The starting design is an antibody Fv modelled against the bacterial ubiquinone/menaquinone biosynthesis C-methyltransferase UbiE. Its heavy chain (HC) lays CDR-H3 between a target helix and a strand, while its light chain (LC) covers an adjoining patch.

Target: MRDEHTQRWQQRYRESPPERMPWHREQPAETLVEAVRRGLLPKGVTIDLGCGTGTDLMYLAQQGYRVIGVDIATEPLCFARERFREAGLDIPLIQADARFLPFRDASIDLICDSGCFHSFAPEIRPMYARSVARVLKPGGILFMREFHADQPQPPEGGPYRLKLEEFFEVFTPHFRFLSVGEAYYHDLPPDRCRLHVLRLQRR

Starting design: VH: QVQLVQSGAEVKKPGASVKVSCKASGYTFTEGFINWVRQAPGQGLEWMGDIYPANGNTQYDKKFQGRVTMTRDTSISTAYMELSRLRSDDTAVYYCARDQGVYYIRGALDVWGQGTTVTVSS VL: DIQMTQSPSFLSASVGDRVTITCRASQGIYNFLAWYQQKPEKAPKRLIYAADELASGVPSRFSGSGSGTEFTLTISSLQPEDFATYYCQQYVGFRGTFGQGTKLEIK

This is the structural model for those sequences.
Amino acid sequence: MRDEHTQRWQQRYRESPPERMPWHREQPAETLVEAVRRGLLPKGVTIDLGCGTGTDLMYLAQQGYRVIGVDIATEPLCFARERFREAGLDIPLIQADARFLPFRDASIDLICDSGCFHSFAPEIRPMYARSVARVLKPGGILFMREFHADQPQPPEGGPYRLKLEEFFEVFTPHFRFLSVGEAYYHDLPPDRCRLHVLRLQRR
Amino acid sequence: QVQLVQSGAEVKKPGASVKVSCKASGYTFTEGFINWVRQAPGQGLEWMGDIYPANGNTQYDKKFQGRVTMTRDTSISTAYMELSRLRSDDTAVYYCARDQGVYYIRGALDVWGQGTTVTVSS
Amino acid sequence: DIQMTQSPSFLSASVGDRVTITCRASQGIYNFLAWYQQKPEKAPKRLIYAADELASGVPSRFSGSGSGTEFTLTISSLQPEDFATYYCQQYVGFRGTFGQGTKLEIK
Repeated sequence: MRDEHTQRWQQRYRESPPERMPWHREQPAETLVEAVRRGLLPKGVTIDLGCGTGTDLMYLAQQGYRVIGVDIATEPLCFARERFREAGLDIPLIQADARFLPFRDASIDLICDSGCFHSFAPEIRPMYARSVARVLKPGGILFMREFHADQPQPPEGGPYRLKLEEFFEVFTPHFRFLSVGEAYYHDLPPDRCRLHVLRLQRR
Repeated sequence: QVQLVQSGAEVKKPGASVKVSCKASGYTFTEGFINWVRQAPGQGLEWMGDIYPANGNTQYDKKFQGRVTMTRDTSISTAYMELSRLRSDDTAVYYCARDQGVYYIRGALDVWGQGTTVTVSS
Repeated sequence: DIQMTQSPSFLSASVGDRVTITCRASQGIYNFLAWYQQKPEKAPKRLIYAADELASGVPSRFSGSGSGTEFTLTISSLQPEDFATYYCQQYVGFRGTFGQGTKLEIK
């Protein structure tokens, strides 16, 4: 049975096609491209959480990563599948909740999360952290890009704007932080959409 | 070897401007940040701002906002810091220093320039 | 803004002594803390990053520890070349805030 979080995202995609959403990108995220180019992300079995229409997945596949896309909403996955077929790419896509990932323990080398974690209310964030920690190998990497607290918050509800201390609190039981930083969501003015960019390593 | 070499000492009068250069070698200049840190006589280290050479984006400490401009010329791997409307309390050694972050990830300052003494006196 | 407070501001010690210098952050910074050594009229030199990682070429008598808000630099047996000023710096935010420094002098 779907919860309210799931239904909200599915309804949003019914109201507009995925390619018209503010977060749909024609190019892979600059933060991801730079991390790959700098050798900061290990090649291996890779999940993209909240993969949407699959732009980052296509990039990672072209860079030699063995990628799997995960999203709670079915509509963007349908669009992603068509894009992959047209590009001759065979990338698995799974509808799943990031809190209950359908992968074996310690089977994943890299998880990328662009904007998935910041949709969770504070009380359920530990569930996300346990889920991603479970599926990552010891030494595996979680690469996160989430909204920064240093900008006006919308009315109550997600997406949340986060302080670094909130990440430290949630993730240190299972992860060490390799790096922290900030960037801008490249489809919006920099001063309105500031991001945390984090690399975490499973203990 | 990674190296940052700064321009020479400057003597200025109050109200003037100074522009200090920082030439990088031994690494890809567009990979990493150049930070500017100053040190007044007998005082500690004070961060002024940084620039990301790949795109020219800057950020400045509020204390210097409106008086400092940081720029770069990627064709000669050189960063610049210009401080205007100088006052006597701007007398300091000005350092450039690299962190090996990308434009969204920061690191510790692993390589420092030799420093440039700027003296502001009437 | 994250404030960094070092103690002591001044320390007198003899060759062979064990010395500790502390640094406190005004909020949690995990382990994103560096230590620098600065000799008179020279640029600072990085000693420690990530709270406890020794930079390349730094002698093993230097060590760092701590996490969260409290951090310590230790020199296990002072050598003549270790008399200098030491600074901590946080690097979790865009602004790299420094401690005020600790001057270590020969007794």

Numbering is sequential along each chain rather than by an antibody scheme. Binder residues are marked HC or LC, and unmarked residues belong to the target. All structures and binding effects here are computed, not observed.

HC Tyr103 and HC Tyr104 lie against the helix bearing Glu30, Thr31 and Glu34, and HC Glu31 forms a salt bridge with Arg37. The backbones of HC Tyr104 and HC Arg106 hydrogen-bond to the strand at Glu182 and Val180. LC Tyr30 and LC Phe32 meet Phe168 and Phe177. Each variant is made from and compared with the template, the best design so far.

## Variant 1

Does the variant with HC tyrosine 103 to arginine and LC tyrosine 30 to serine gain or lose affinity?

It loses predicted affinity, so the template stays. HC Tyr103 hydrogen-bonds to Glu30, while LC Tyr30 rests on Phe168 and bonds to the Phe177 backbone. The variant cannot be placed reliably, so its contacts are unknown. Losing either ring could be responsible.

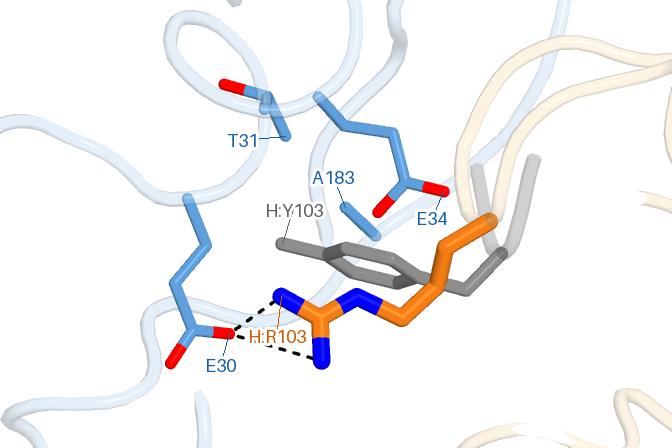
HC tyrosine 103 to arginine near Glu30, Thr31 and Glu34, with the old side chain gray, the new one orange and target residues blue. Dashes in these pictures mark polar contacts in a single prediction; the text follows the consensus of the predictions, so the two can differ.

## Variant 2

How does binding shift, if at all, with HC glutamine 100 to leucine and LC valine 92 to tryptophan?

Predicted binding shifts sharply downward, and neither substitution is kept. HC Gln100 has no steady contact, whereas LC Val92 fits against Leu164 and Val180. Tryptophan may be too bulky there, but no dependable pose emerges to support this.

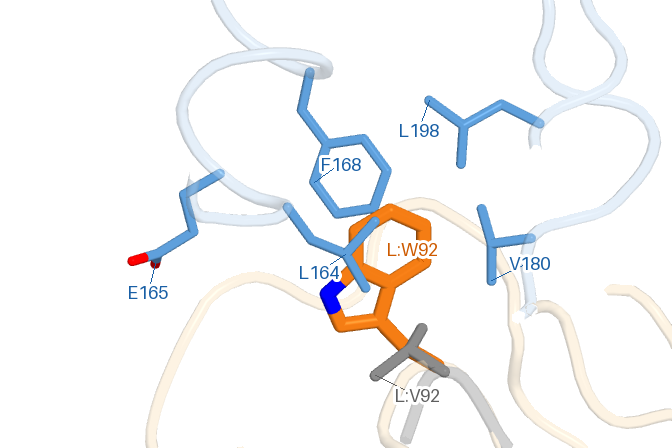
LC tryptophan replacing valine 92, overlaid on the template's pose near Leu164, Phe168 and Val180.

## Variant 3

Is HC alanine 54 to tyrosine harmful or helpful to the complex?

It is predicted to help, and this variant becomes the template. The alanine makes no lasting contact, but the tyrosine reaches Arg37. An aromatic ring offers a broad surface for an arginine to lie against, which plausibly explains the gain. Elsewhere, LC Phe94 picks up Tyr184.

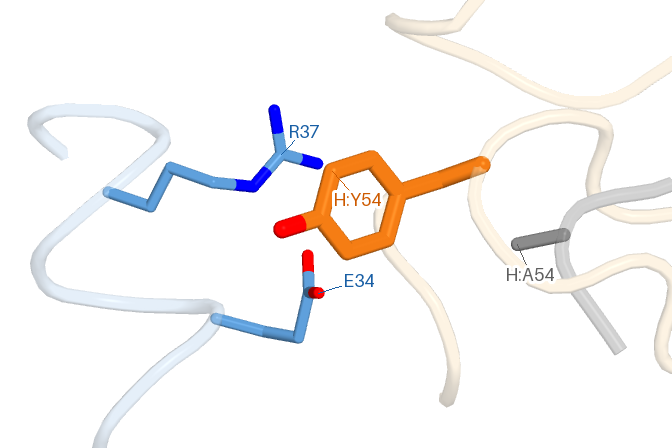
HC alanine 54 to tyrosine beside Glu34 and Arg37.

## Variant 4

Is affinity gained or lost with HC tyrosine 54 to asparagine, HC isoleucine 105 to proline and LC phenylalanine 94 to tyrosine?

Much predicted affinity is lost, and the template stands. The original residues touch Arg37, Ser179 and Val180, and Glu182 and Tyr184, respectively. The variant's placement is uncertain. Proline may distort CDR-H3, although the other substitutions could matter as much.

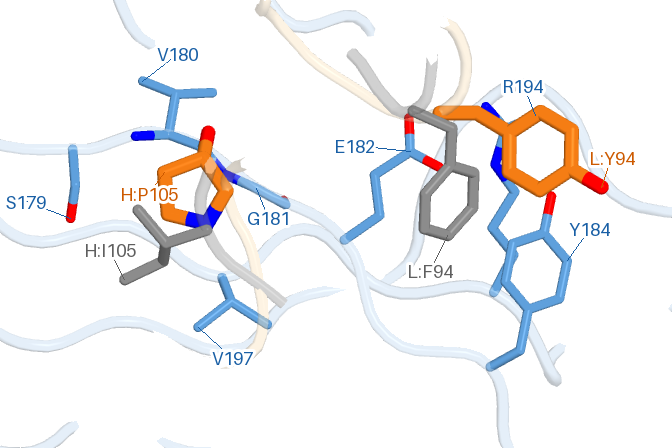
LC phenylalanine 94 to tyrosine and HC isoleucine 105 to proline near Val180, Glu182 and Tyr184.

## Variant 5

Which way, if any, does binding move with HC tyrosine 104 to glutamine and LC valine 92 to isoleucine?

Computed binding falls steeply, so both are dropped. HC Tyr104 nestles among Thr31, Glu34, Phe143, Ala183 and Val197, and LC Val92 meets Leu164 and Val180. Glutamine probably fills the ring's space poorly, but there is no reliable pose, and the isoleucine may contribute.

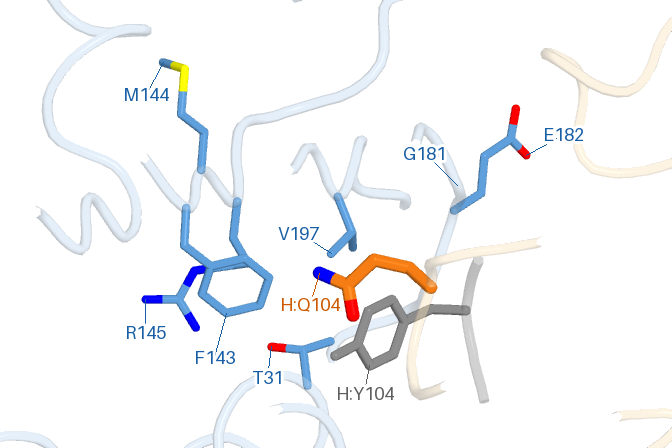
HC tyrosine 104 to glutamine, overlaid on the template's pose near Thr31, Phe143 and Val197.

## Variant 6

Do HC tyrosine 103 to phenylalanine, LC tyrosine 30 to lysine and LC phenylalanine 94 to methionine help or harm?

They do great harm to modelled binding and are discarded. The hydroxyls that bond to Glu30 and the Phe177 backbone disappear, as do the rings against Phe168 and Tyr184. No trustworthy pose results, and these losses cannot be separated.

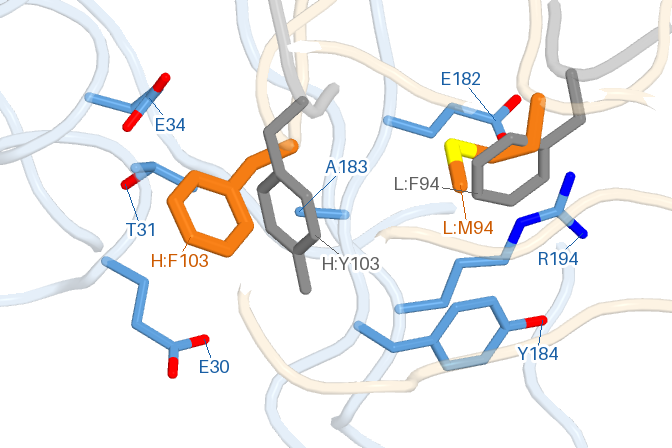
HC tyrosine 103 to phenylalanine and LC phenylalanine 94 to methionine near Glu30, Glu34, Glu182 and Tyr184.

## Variant 7

Does combining HC valine 102 to aspartate with LC glycine 93 to threonine raise or lower affinity?

It raises predicted affinity greatly, giving a new template. The aspartate keeps the valine's contacts with Arg38 and Leu40 and adds Glu34. Its negative charge may suit Arg38 enough to offset repulsion from that glutamate. LC Gly93 only grazes Glu182, and the threonine has no steady contact.

Nearby, HC Tyr104 gains a hydrogen bond to Glu30 and HC Ile105 reaches Val197, while LC Phe94 leaves Tyr184. CDR-H3 may be better seated, but neither substitution can be credited alone.

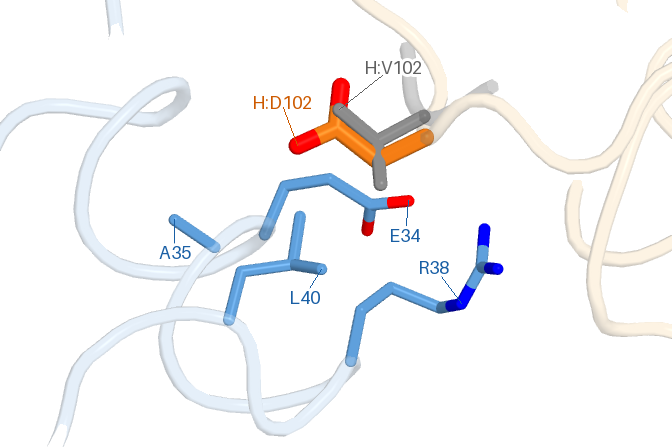
HC valine 102 to aspartate among Glu34, Arg38 and Leu40.

## Variant 8

How does binding respond to HC tyrosine 104 to phenylalanine?

Predicted binding weakens, so the template keeps tyrosine. Phenylalanine occupies much the same site and preserves the backbone bond to Glu182, but cannot hydrogen-bond to Glu30. HC Asp102 also loses Leu40, and HC Ile105 loses Val180 and Val197. In this template, the hydroxyl seems to help position the loop.

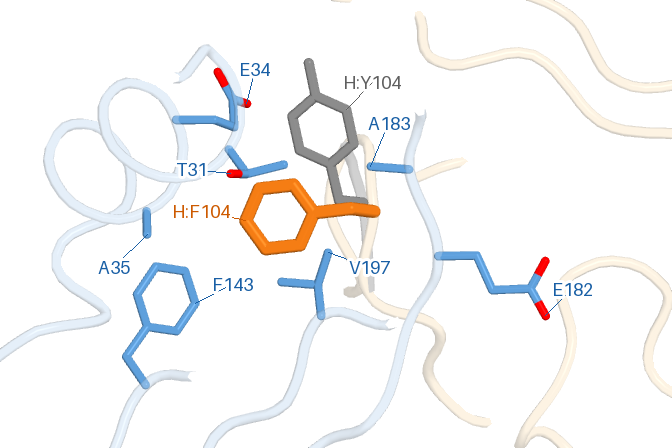
HC tyrosine 104 to phenylalanine among Thr31, Glu34, Phe143 and Val197.

## Variant 9

Is HC tyrosine 104 to phenylalanine helpful or harmful alongside HC isoleucine 105 to threonine?

The pair is predicted to be very harmful and is not kept. Besides removing the hydroxyl that bonds to Glu30, it puts a smaller, polar residue where isoleucine meets Ser179, Val180 and Val197. The drop exceeds that for phenylalanine alone, suggesting that this nonpolar packing matters, though the new pose is unresolved.

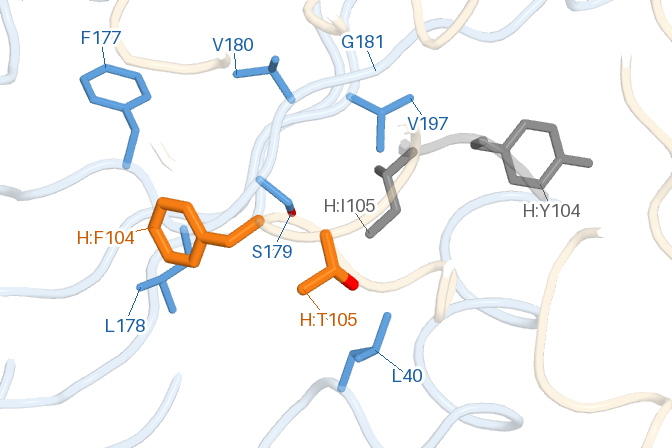
HC tyrosine 104 to phenylalanine and HC isoleucine 105 to threonine, overlaid on the template's pose near Ser179, Val180 and Val197.

## Variant 10

Does the variant with HC tyrosine 104 to phenylalanine and HC arginine 106 to asparagine gain or lose affinity?

It loses computed affinity, leaving the template unchanged. Asparagine forms a backbone bond to Val180, which the arginine only brushes, and HC Asp102 gains a salt bridge with Arg38. However, HC position 104 loses its bonds to Glu30 and Glu182, and HC Tyr52 loses those to Glu34 and Arg37. The losses apparently outweigh the gains.

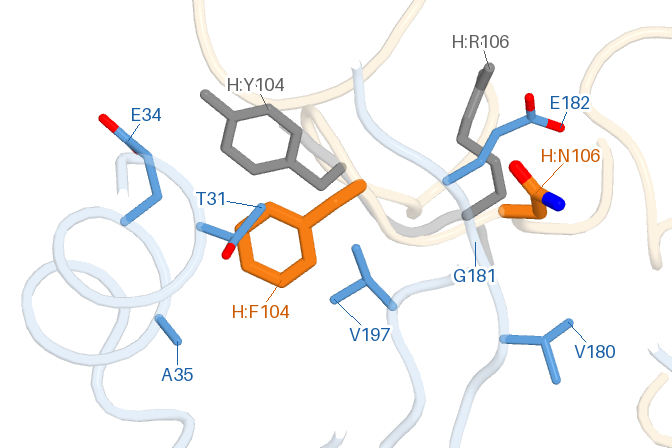
HC tyrosine 104 to phenylalanine and HC arginine 106 to asparagine near Glu34, Val180 and Glu182.

## Variant 11

Does binding shift with HC arginine 106 to asparagine alone?

Predicted binding shifts far downward, and arginine stays. Both residues make only glancing contact with Val180, so the contacts do not explain the result.

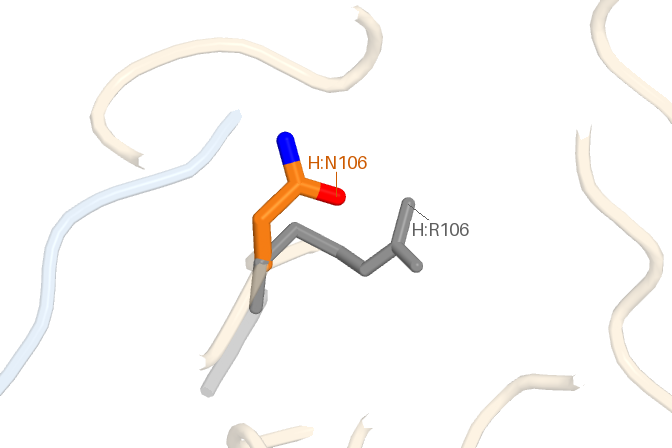
HC arginine 106 to asparagine, with no target residue close enough to draw.

## Variant 12

Are HC phenylalanine 33 to asparagine, HC tyrosine 104 to phenylalanine and LC phenylalanine 94 to arginine harmful or helpful together?

They are predicted to help, and all three enter the template. HC position 33 has no steady contact before or after, and LC position 94 gives up a faint one with Glu182. HC Phe104 lacks the hydrogen bond to Glu30 but still lies against it and keeps the Glu182 backbone bond. HC Asp102 gains a salt bridge with Arg38, though some packing along the helix is lost.

Since phenylalanine alone is unfavorable, one or both accompanying substitutions presumably compensate, perhaps by reshaping the loops.

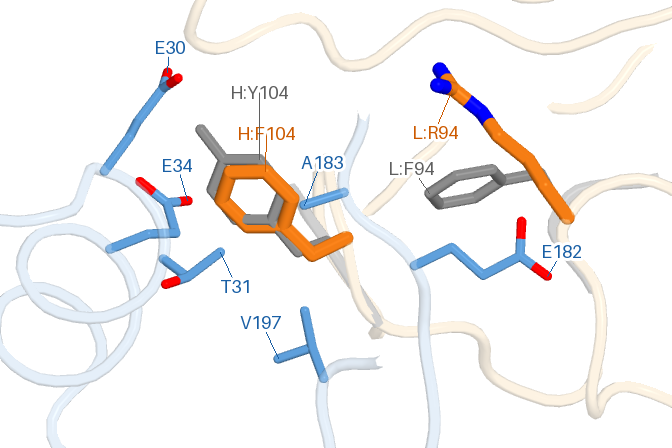
HC tyrosine 104 to phenylalanine and LC phenylalanine 94 to arginine with Glu30, Glu34, Glu182 and Val197.

## Variant 13

Is affinity gained or lost with HC isoleucine 105 to serine?

The predicted loss is large, so isoleucine remains. It rests on Ser179, whereas serine merely skims Val180 and Gly181. The pose moves and the salt bridge from HC Asp102 to Arg38 breaks, suggesting that isoleucine's bulk braces the loop.

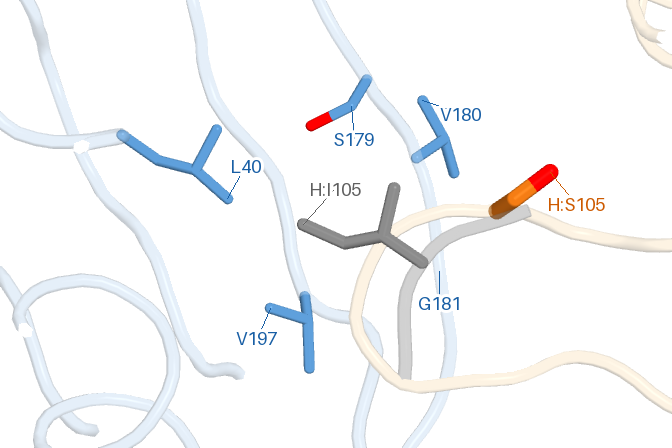
HC isoleucine 105 to serine near Ser179, Val180 and Gly181.

## Variant 14

How does binding shift, if at all, with HC phenylalanine 104 to tyrosine and LC tyrosine 30 to phenylalanine?

Modelled binding drops sharply, and the template holds. HC Tyr104 regains the Glu30 hydrogen bond, but LC Phe30 keeps only Phe168, losing Arg176 and Phe177. The bond from LC Gly28 to Glu165 and the Arg38 salt bridge also go, although LC Glu53 pairs with Arg176. The missing LC hydroxyl is a plausible cause, but is not tested alone.

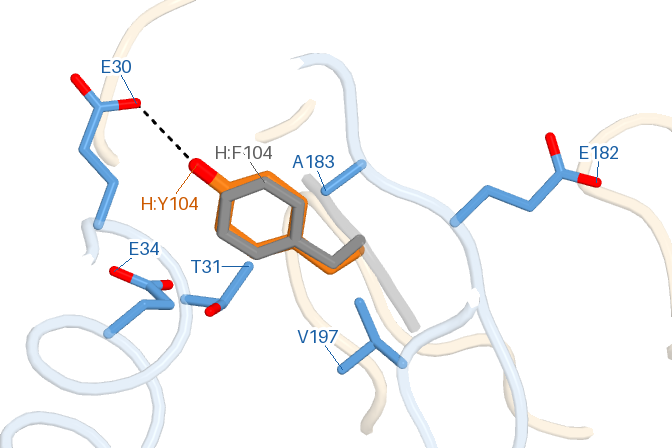
HC phenylalanine 104 to tyrosine near Glu30, Glu34 and Glu182.

## Variant 15

Is LC tyrosine 30 to methionine helpful or harmful?

It is very harmful to predicted binding, and tyrosine is retained. Methionine touches Leu164, Phe168 and Phe177 but cannot reproduce tyrosine's hydrogen bond to the Phe177 backbone. LC Gly28 again loses Glu165 as LC Glu53 pairs with Arg176. Nonpolar contact alone appears insufficient here.

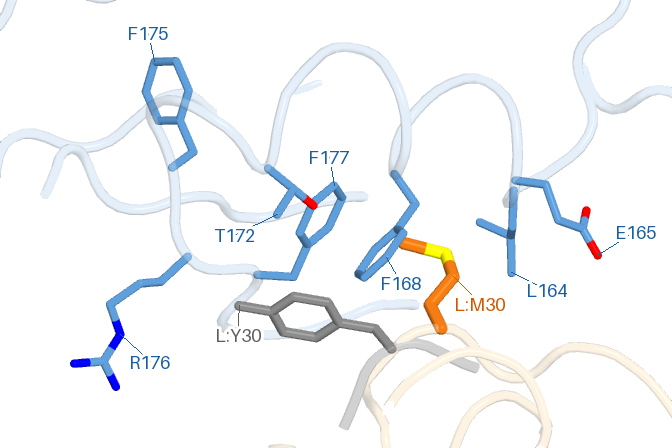
LC tyrosine 30 to methionine among Leu164, Phe168 and Phe177.

## Variant 16

Does the LC glutamine 27 to asparagine variant gain or lose affinity?

Neither: predicted affinity is about the same, and the template stays. Asparagine hydrogen-bonds to Glu165, which glutamine hardly reaches, and LC Tyr30 adds contact with Thr172. The new bond may do little more than replace bonds to water.

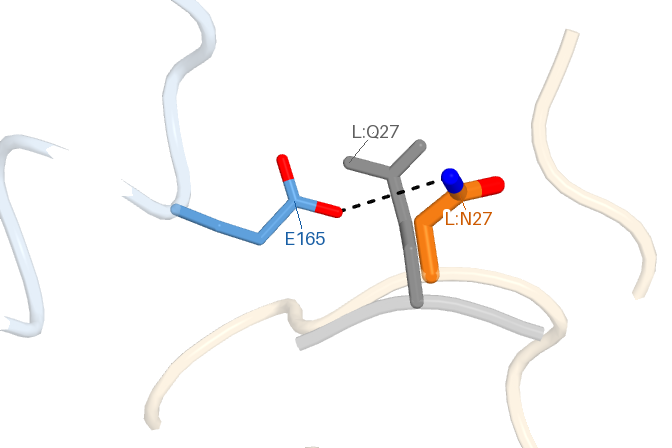
LC glutamine 27 to asparagine beside Glu165.

## What the predictions favor

Variant 12 is the best design overall, with predicted binding far better than the start. It carries HC Asn33, HC Tyr54, HC Asp102, HC Phe104, LC Thr93 and LC Arg94.

Final design: VH: QVQLVQSGAEVKKPGASVKVSCKASGYTFTEGNINWVRQAPGQGLEWMGDIYPYNGNTQYDKKFQGRVTMTRDTSISTAYMELSRLRSDDTAVYYCARDQGDYFIRGALDVWGQGTTVTVSS VL: DIQMTQSPSFLSASVGDRVTITCRASQGIYNFLAWYQQKPEKAPKRLIYAADELASGVPSRFSGSGSGTEFTLTISSLQPEDFATYYCQQYVTRRGTFGQGTKLEIK

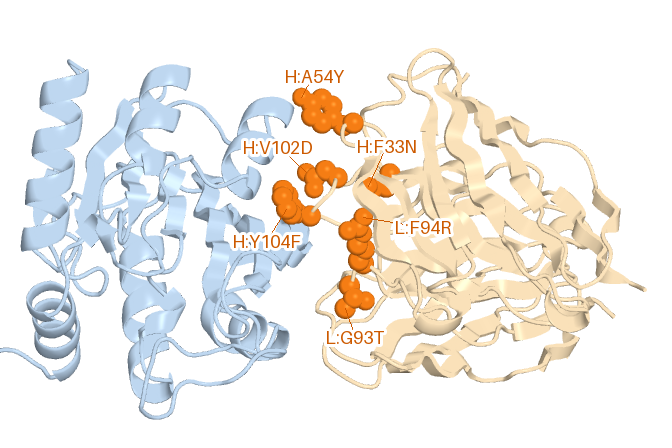
The final complex, with the target pale blue, the binder pale orange and side chains that differ from the start as orange spheres.

Along the target's charged helix, the predictions favor HC Tyr52 bonding to Glu34 and Arg37, an aromatic ring at HC 54 against Arg37, and HC Tyr103 against Glu30. They also favor aspartate at HC 102 beside Arg38, though it is tested only together with LC Thr93. Between helix and strand, HC 104 suits an aromatic ring, with the hydroxyl's value apparently depending on context, and HC 105 suits a bulky nonpolar residue. The CDR-H3 backbone pairs with Val180 and Glu182.

On the patch around Phe168, the predictions favor tyrosine at LC 30 for both its ring and its hydroxyl, with LC Phe32 and a compact LC Val92 supplying nonpolar packing. They disfavor removing the LC 30 hydroxyl, placing small polar residues at HC 105, and exchanging HC Arg106 for asparagine, even though that side chain has little visible contact.